# Editing a nanobody against a Roadblock/LC7 domain

The starting design is a nanobody, modelled against a Roadblock/LC7 domain-containing protein from Staphylothermus. Every structure and binding effect here is a computed prediction and may be mistaken.

Target sequence: MSTGFAVAVIDDQGRVIDYSAPINMSFDTLREAIRLGYDMFRMINVIVKEIGYEKPRNITVKMNNYEITVFSRGSKIIVVIFSNEELIPATMNISKATMET

Starting nanobody: QVQLQESGGGLVQAGGSLRLSCAASGRTFSISGVGWFRQAPGTEREFVAAILWRSGVTYYADSVKGRFTISIDKAKNTVYLQMNSLKPEDTAVYYCAAYELLPGGGAKRYWGQGTQVTVSS

Computed backbone of the complex, before any changes:
Amino acid sequence: MSTGFAVAVIDDQGRVIDYSAPINMSFDTLREAIRLGYDMFRMINVIVKEIGYEKPRNITVKMNNYEITVFSRGSKIIVVIFSNEELIPATMNISKATMET
Amino acid sequence: QVQLQESGGGLVQAGGSLRLSCAASGRTFSISGVGWFRQAPGTEREFVAAILWRSGVTYYADSVKGRFTISIDKAKNTVYLQMNSLKPEDTAVYYCAAYELLPGGGAKRYWGQGTQVTVSS
């Protein structure tokens, strides 16, 4: 179960321009999760463009101690990070069902 | 600039295995991710698998899940595609592509020349 969550706003240059995080979340953990969520979202968007699919509205992945959801709003990318107690392998699958979200 | 060289293609019977390699050279520190794509004659290019360079997170097309595995050897700057339980419909030219993600949402893309995989009945 999540014990807290963080939200980060990333501009079109990849800079974190705002964030909110629980006091007990280390900055290194927050920074790593934001970077990973951003990279994952950017990479899936590049892949779907290569094959002519529509961009997904959001992606959600569970990894290590966190669940990360990433989506766009206008030119901004929003990363939502829920901490949890279970480790989850960092693997994502691209499918036609993923392209429908 | 990044150069890519694919290898490992060939002729194999259905049910067999092949391992493709994509060796990167040049400014490899700038690579954010590598993907494999394939194209058979008369069809559109199809995504197969991708991996993020830094984290090792993988992406797979539904058509290859459970049969193909993408991996990375950072020391050799090489990405592998292990293809098991091959089917005739896997027959295609396989291309690797490296991506440098840029500020502002753009990306630089580098393609290899491709390697033929032929799966016979």
């Amino acid at each position: 179960m999540s014990t807290g969550f963080a939200v980060a706003v990333i501009d079109d240059q990849g800079r974190v321009i705002d964030y909110s995080a629980p006091i007990n979340m280390s900055f290194d953990t927050l920074r790593e999760a934001i970077r990973l969520g951003y990279d994952m979202f950017r990479m899936i968007n590049v892949i779907v463009k290569e094959i002519g699919y529509e961009k997904p509205r959001n992606i959600t992945v569970k990894m290590n101690n966190y669940e990360i959801t990433v989506f766009s709003r206008g030119s901004k990318i929003i990363v939502v990070i829920f901490s949890n107690e279970e480790l989850i392998p960092a693997t994502m699958n691209i499918s036609k069902a993923t392209m429908e979200t | 600039q990044v150069q890519l060289q694919e290898s490992g293609g060939g002729l194999v019977q259905a049910g067999g295995s092949l391992r493709l390699s994509c060796a990167a050279s040049g400014r490899t520190f700038s690579i954010s991710g590598v993907g494999w794509f394939r194209q058979a004659p008369g069809t559109e290019r199809e995504f197969v698998a991708a991996i993020l360079w830094r984290s090792g997170v993988t992406y797979y097309a539904d058509s290859v899940k459970g049969r193909f595995t993408i991996s990375i050897d950072k020391a050799k700057n090489t990405v592998y595609l292990q293809m098991n339980s091959l089917k005739p419909e896997d027959t295609a030219v396989y291309y690797c592509a490296a991506y440098e993600l840029l500020p502002g949402g753009g990306a630089k893309r580098y393609w290899g020349q491709g390697t033929q995989v032929t799966v016979s009945s």

Numbering runs sequentially along each chain, without an antibody scheme. The nanobody lies across a helical face of the target. Its CDR2 covers the target's Met40, Met43 and Ile44, while framework residues Phe37 and Phe47 rest by the target's Ile51. CDR3 stretches from the target's Glu50 past Arg42 to a loop at Asp12. The binder's Arg45 and Arg109 both form salt bridges with Glu50. This design is our first lead.

## Val57Arg

As far as binding goes, Val57Arg is predicted to be detrimental. In CDR2, Val57 rests against the target's Met40, and with arginine the complex has no reliable placement. A charged side chain probably suits this nonpolar spot poorly.

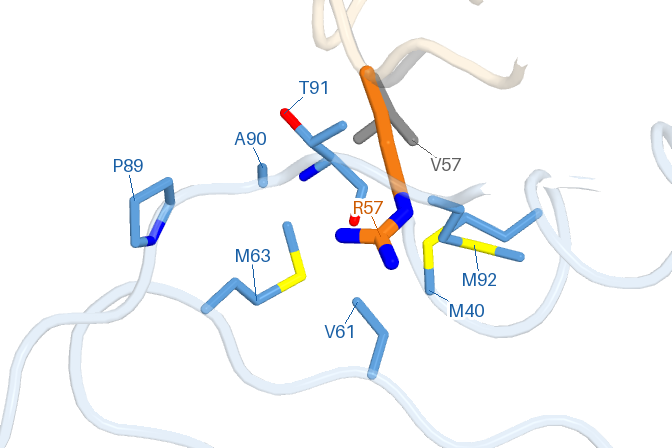
Val57Arg overlaid on the lead's pose near the target's Met40 and Val61, with the old side chain gray, the new one orange and target residues blue. These views use one predicted model apiece and draw its polar contacts as dashes; the text follows the consensus of the predictions, so the two can differ.

## Tyr99Glu

Per the model, binding after Tyr99Glu moves sharply downward. The ring of Tyr99, in CDR3, lies against the target's Met43, Val46 and Glu50. The mutant yields no dependable pose, plausibly because glutamate removes that broad surface and brings negative charge toward Glu50.

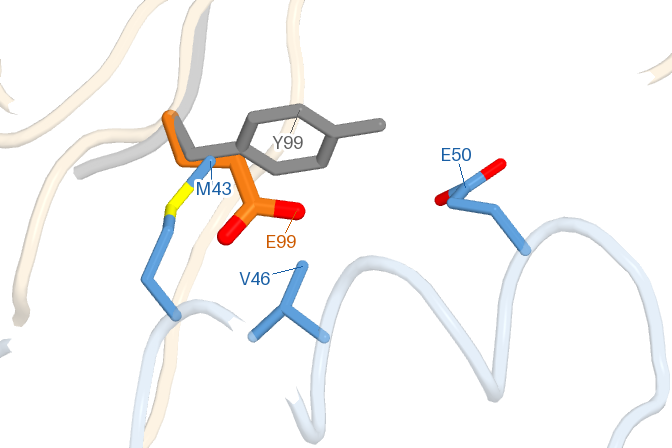
Tyr99Glu overlaid on the lead's pose, with the target's Met43, Val46 and Glu50.

## Leu101Thr

The Leu101Thr mutant shows much poorer predicted binding. Leu101, also in CDR3, leans on the target's Arg42, whose long stem offers a nonpolar surface. Threonine is shorter and more polar, so it may fall short of that surface. Its docking is uncertain.

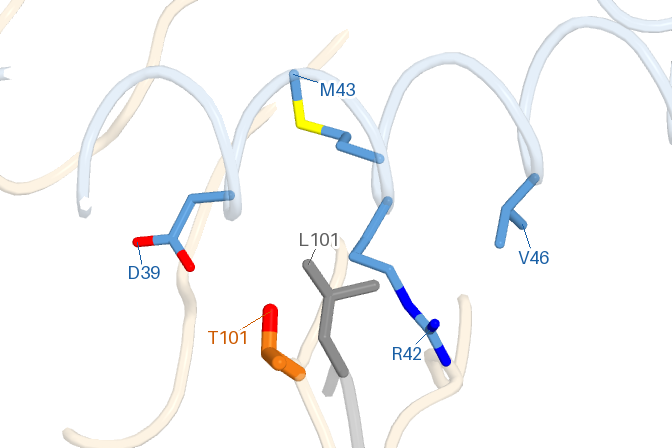
Leu101Thr beside the target's Asp39, Arg42, Met43 and Val46.

## Tyr99Asn

For Tyr99Asn, computed binding is far lower, with no trustworthy pose. Asparagine is uncharged, so repulsion cannot be the whole story at this position. A small amide likely cannot replace the ring over the target's Met43 and Val46.

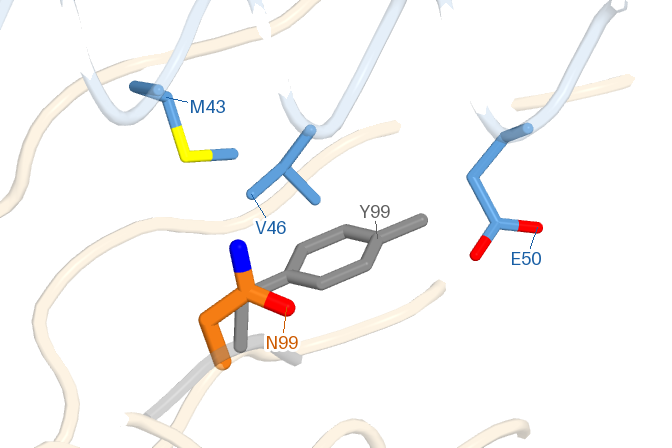
Tyr99Asn overlaid on the lead's pose, facing the target's Met43, Val46 and Glu50.

## Leu101Ile

Of the current lead and the Leu101Ile mutant, the better predicted binder is the lead. Isoleucine matches leucine in size and greasiness, yet the model cannot place this mutant firmly. Like threonine, it branches close to the backbone, which may hinder its reach toward the target's Arg42.

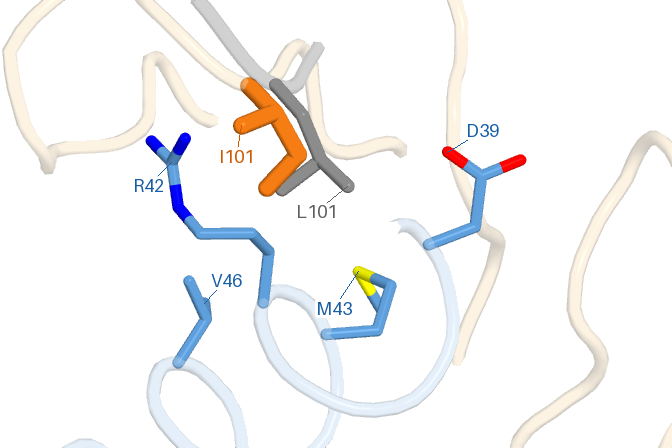
Leu101Ile near the target's Arg42 and Met43.

## Tyr99Lys

Tyr99Lys is expected to be strongly detrimental to binding. Lysine could in principle pair with the target's Glu50, but no convincing complex emerges. Negative, neutral and positive replacements have all fared badly, which suggests that covering the target's Met43 and Val46 matters more than charge.

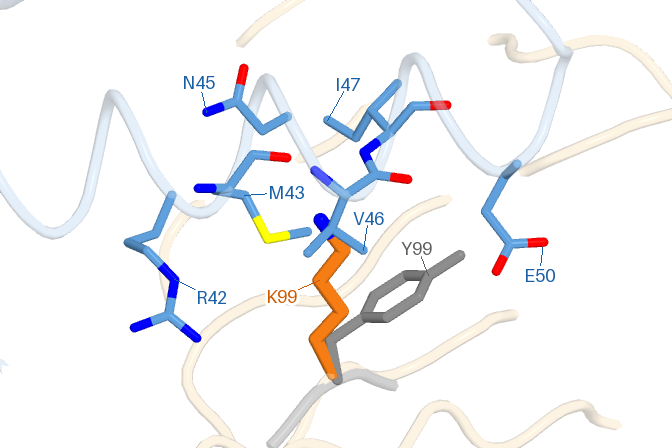
Tyr99Lys overlaid on the lead's pose, near the target's Met43, Val46 and Glu50.

## Thr58Val/Gly104Tyr

After Thr58Val/Gly104Tyr, modelled binding moves downward. Position 58, in CDR2, has no persistent target contact either way. In CDR3, Gly104 makes a backbone-to-backbone hydrogen bond with the target's Asp12, which tyrosine loses.

The nanobody also shifts. Its Leu101 gains the target's Met43, but its Phe37, Leu52 and Val57 let go of Ile51, Asp39 and Met40, respectively. The loop may need glycine's flexibility, though the two edits cannot be judged separately.

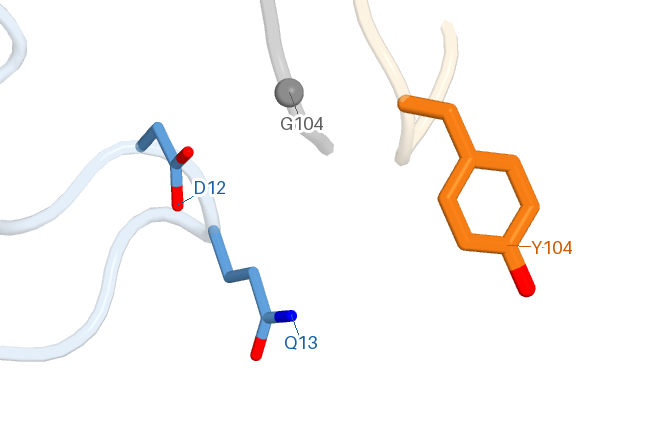
Gly104Tyr beside the target's Asp12 and Gln13.

## Tyr99Phe/Gly105Asp

The Tyr99Phe/Gly105Asp mutant shows better predicted binding and becomes the current lead. Phenylalanine keeps the ring's contacts with the target's Met43, Val46 and Glu50, so the hydroxyl looks dispensable. In CDR3, Gly105 grazes the target's Asp12 and Arg42, whereas aspartate brushes Arg42 and Lys55, both opposite to it in charge.

The binder's Arg109 also comes near the target's Lys49, a potentially repulsive pairing. Neither edit can take the credit alone, and both carry forward.

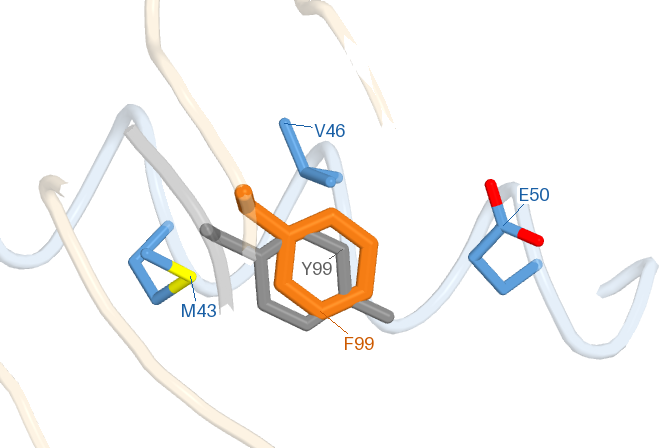
Tyr99Phe against the target's Met43, Val46 and Glu50.

## Ala50Trp

With Ala50Trp, predicted binding is much lower. Ala50, in CDR2, tucks against the target's Ile47. There is probably no room for tryptophan here, and the model finds no settled arrangement.

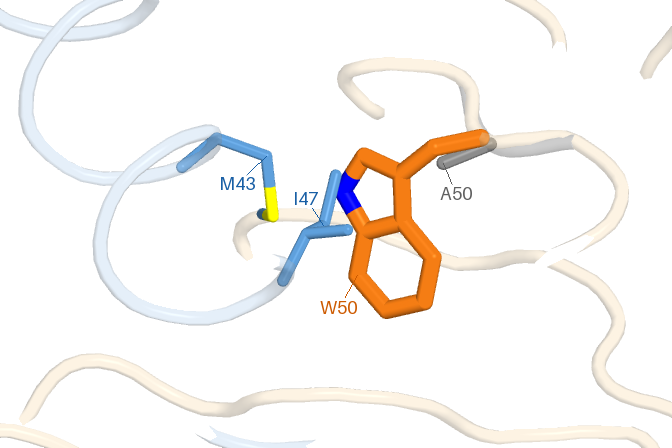
Ala50Trp overlaid on the lead's pose, by the target's Met43 and Ile47.

## Phe99Leu

Between the current lead and Phe99Leu, the model favors the lead by a wide margin. Leucine is hydrophobic, but the mutant has no reliable pose. Spanning the target's Met43, Val46 and Glu50 seems to call for a flat aromatic ring.

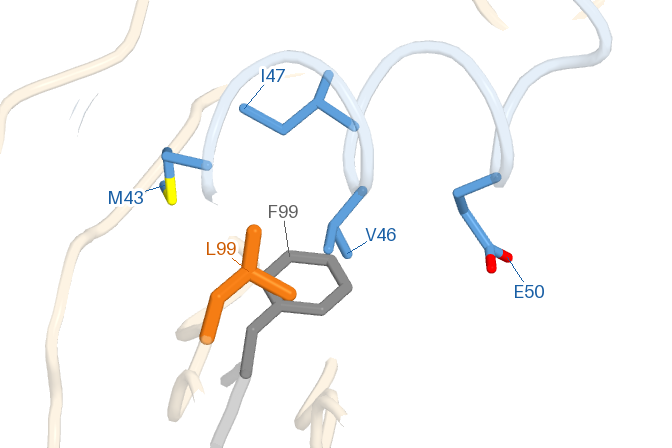
Phe99Leu with the target's Met43, Val46, Ile47 and Glu50.

## Leu101Phe

For binding, Leu101Phe is predicted to be beneficial. Where leucine touches only the target's Arg42, phenylalanine also reaches Met43 and Val46. The larger side chain appears to cover nonpolar surface that leucine leaves open, without the early branching of threonine or isoleucine. This mutant is now the current lead.

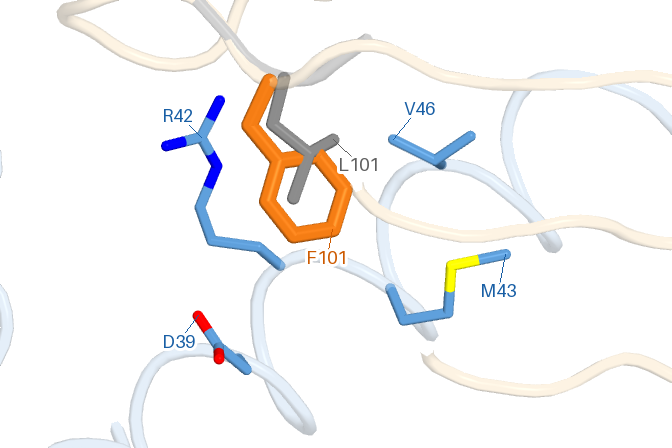
Leu101Phe among the target's Asp39, Arg42, Met43 and Val46.

## Tyr59Lys

Per the model, Tyr59Lys sends binding downward. Tyr59, in CDR2, hydrogen-bonds to the backbone of the target's Met40 and lies against Met43 and Ile47. Lysine trades all this for a contact with Ile44.

Elsewhere, the binder's Val57 gains the target's Leu36, its Phe101 swaps Val46 for Asp39, and its Ala50 loses Ile47. Tyrosine's combination of ring and hydroxyl seems hard to replace.

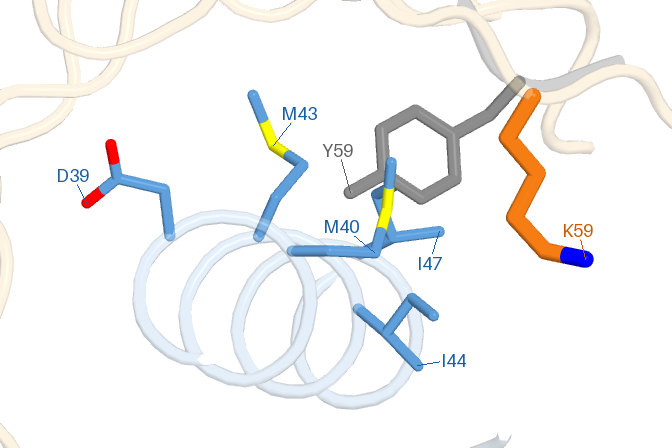
Tyr59Lys near the target's Met40, Met43, Ile44 and Ile47.

## Leu102Ser

The Leu102Ser mutant shows far poorer computed binding, and its placement is uncertain. Leu102 hydrogen-bonds to the target's Arg42 through its backbone, which serine could also do, so the contacts don't explain the drop. Perhaps leucine helps hold CDR3 in shape.

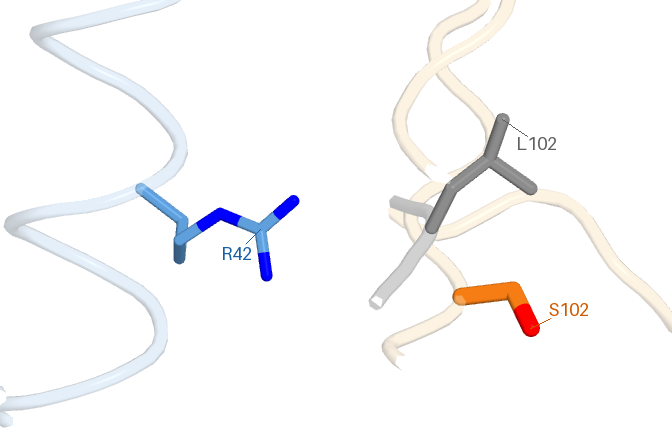
Leu102Ser overlaid on the lead's pose, next to the target's Arg42.

## Val57Phe

For Val57Phe, predicted binding is higher. Phenylalanine keeps valine's contact with the target's Met40 and extends to Val61, on a strand. Given the arginine result, this spot seems to welcome extra size when it is nonpolar. The edit joins the current lead.

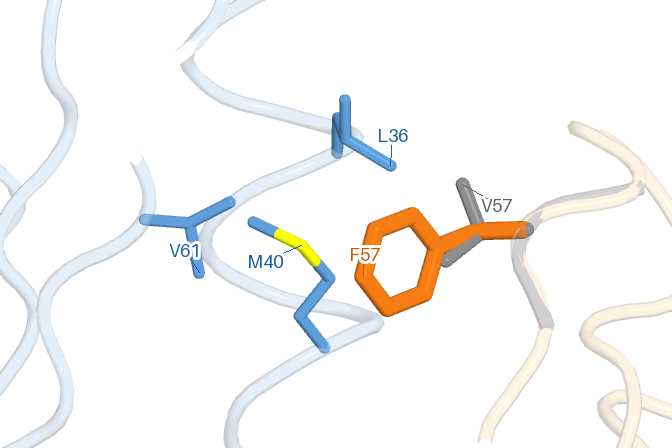
Val57Phe with the target's Leu36, Met40 and Val61.

## Ala50Pro

Of the current lead and Ala50Pro, the lead is predicted to bind far better. Alanine only skims the target's Met43 and Ile47 in this lead. Proline presses on both, and the binder's Phe37 gains Ile47 too.

However, the binder's Tyr59 loses its hydrogen bond to the target's Met40 and its hold on Met43 and Ile47. Proline's extra bulk or rigid backbone may displace this more valuable neighbor.

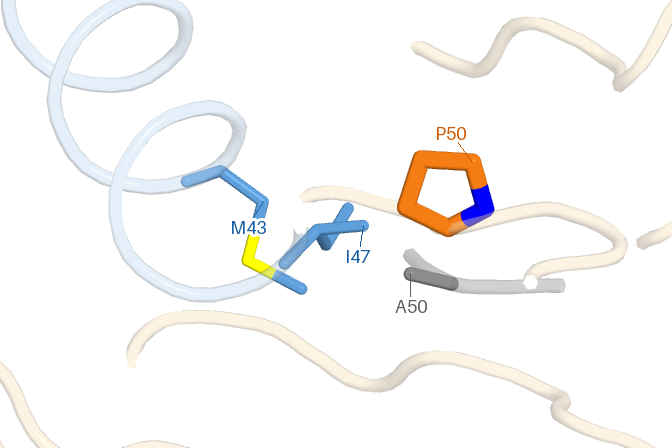
Ala50Pro beside the target's Met43 and Ile47.

## Gly33His

Gly33His is expected to be detrimental to binding. Gly33, in CDR1, hardly reaches the target's Met43, while histidine sits against Met43 and Val46. The binder's Ala107 and Arg109 also gain packing with the target's Val46 and Glu50, respectively.

Yet the binder's Tyr59 suffers the same losses as with Ala50Pro. Filling space near the target's Met43 apparently costs more than it adds when it disturbs that tyrosine.

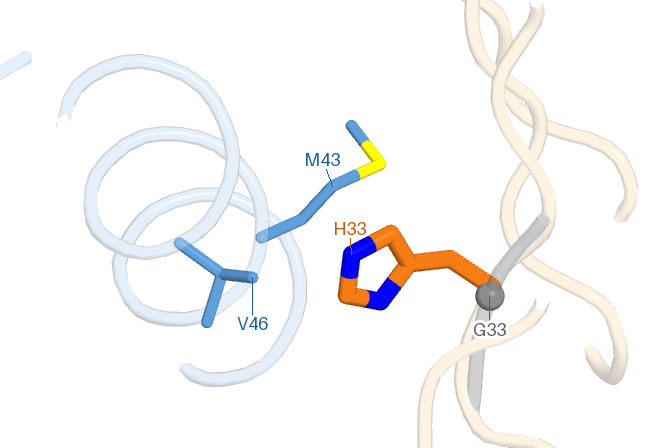
Gly33His next to the target's Met43 and Val46.

## Arg54Ile/Phe99Met

After Arg54Ile/Phe99Met, modelled binding moves downward. Arg54, in CDR2, lies against the target's Arg35 despite their like charges, and isoleucine removes both the possible repulsion and the contact. Met99 keeps the target's Met43 and Val46 but loses Glu50, while the binder's Ala107 picks up Val46. The result fits a preference for a ring at 99, but either edit could be responsible.

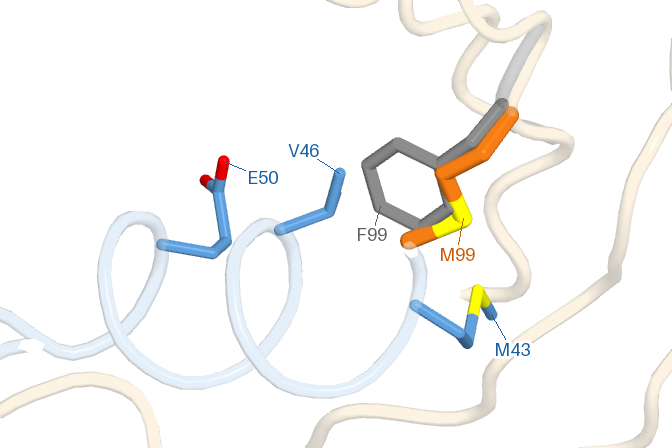
Phe99Met with the target's Met43, Val46 and Glu50.

## What this target wants from a binder

The best design overall carries Val57Phe/Tyr99Phe/Leu101Phe/Gly105Asp. It is predicted to bind far better than the start, and its interface is modelled with confidence.

Final nanobody: QVQLQESGGGLVQAGGSLRLSCAASGRTFSISGVGWFRQAPGTEREFVAAILWRSGFTYYADSVKGRFTISIDKAKNTVYLQMNSLKPEDTAVYYCAAFEFLPGDGAKRYWGQGTQVTVSS

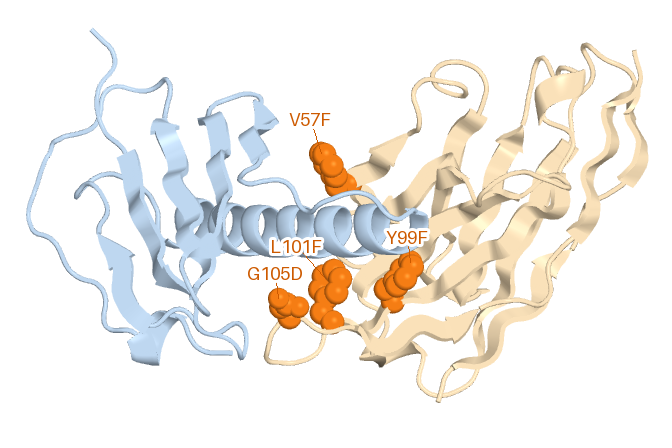
The final complex, with the target pale blue, the binder pale orange and the side chains that differ from the start as orange spheres.

The predictions favor aromatic rings over the target's nonpolar helical patch. The binder's Phe99 and Phe101 share the target's Met43 and Val46, and its Phe57 links Met40 to Val61. Tyr59 covers the target's Met43, Ile44 and Ile47 while hydrogen-bonding to the backbone of Met40. Framework Phe37 and Phe47, never edited, cover the end of the patch at the target's Ile51.

Polar contacts frame this core. The binder's Arg45 and Arg109 pair with the target's Glu50, and in the final model its Asp105 forms a salt bridge with Lys55. The CDR3 backbone bonds to the target's Arg42 through Leu102 and Gly106, and to Asp12 through Gly104.

The predictions favor keeping the binder's Gly33 and Ala50 small, retaining Leu102 and, less certainly, Gly104. They argue against charge at 57, 59 or 99, non-aromatic residues at 99, early branching at 101, and any new contact that comes at Tyr59's expense.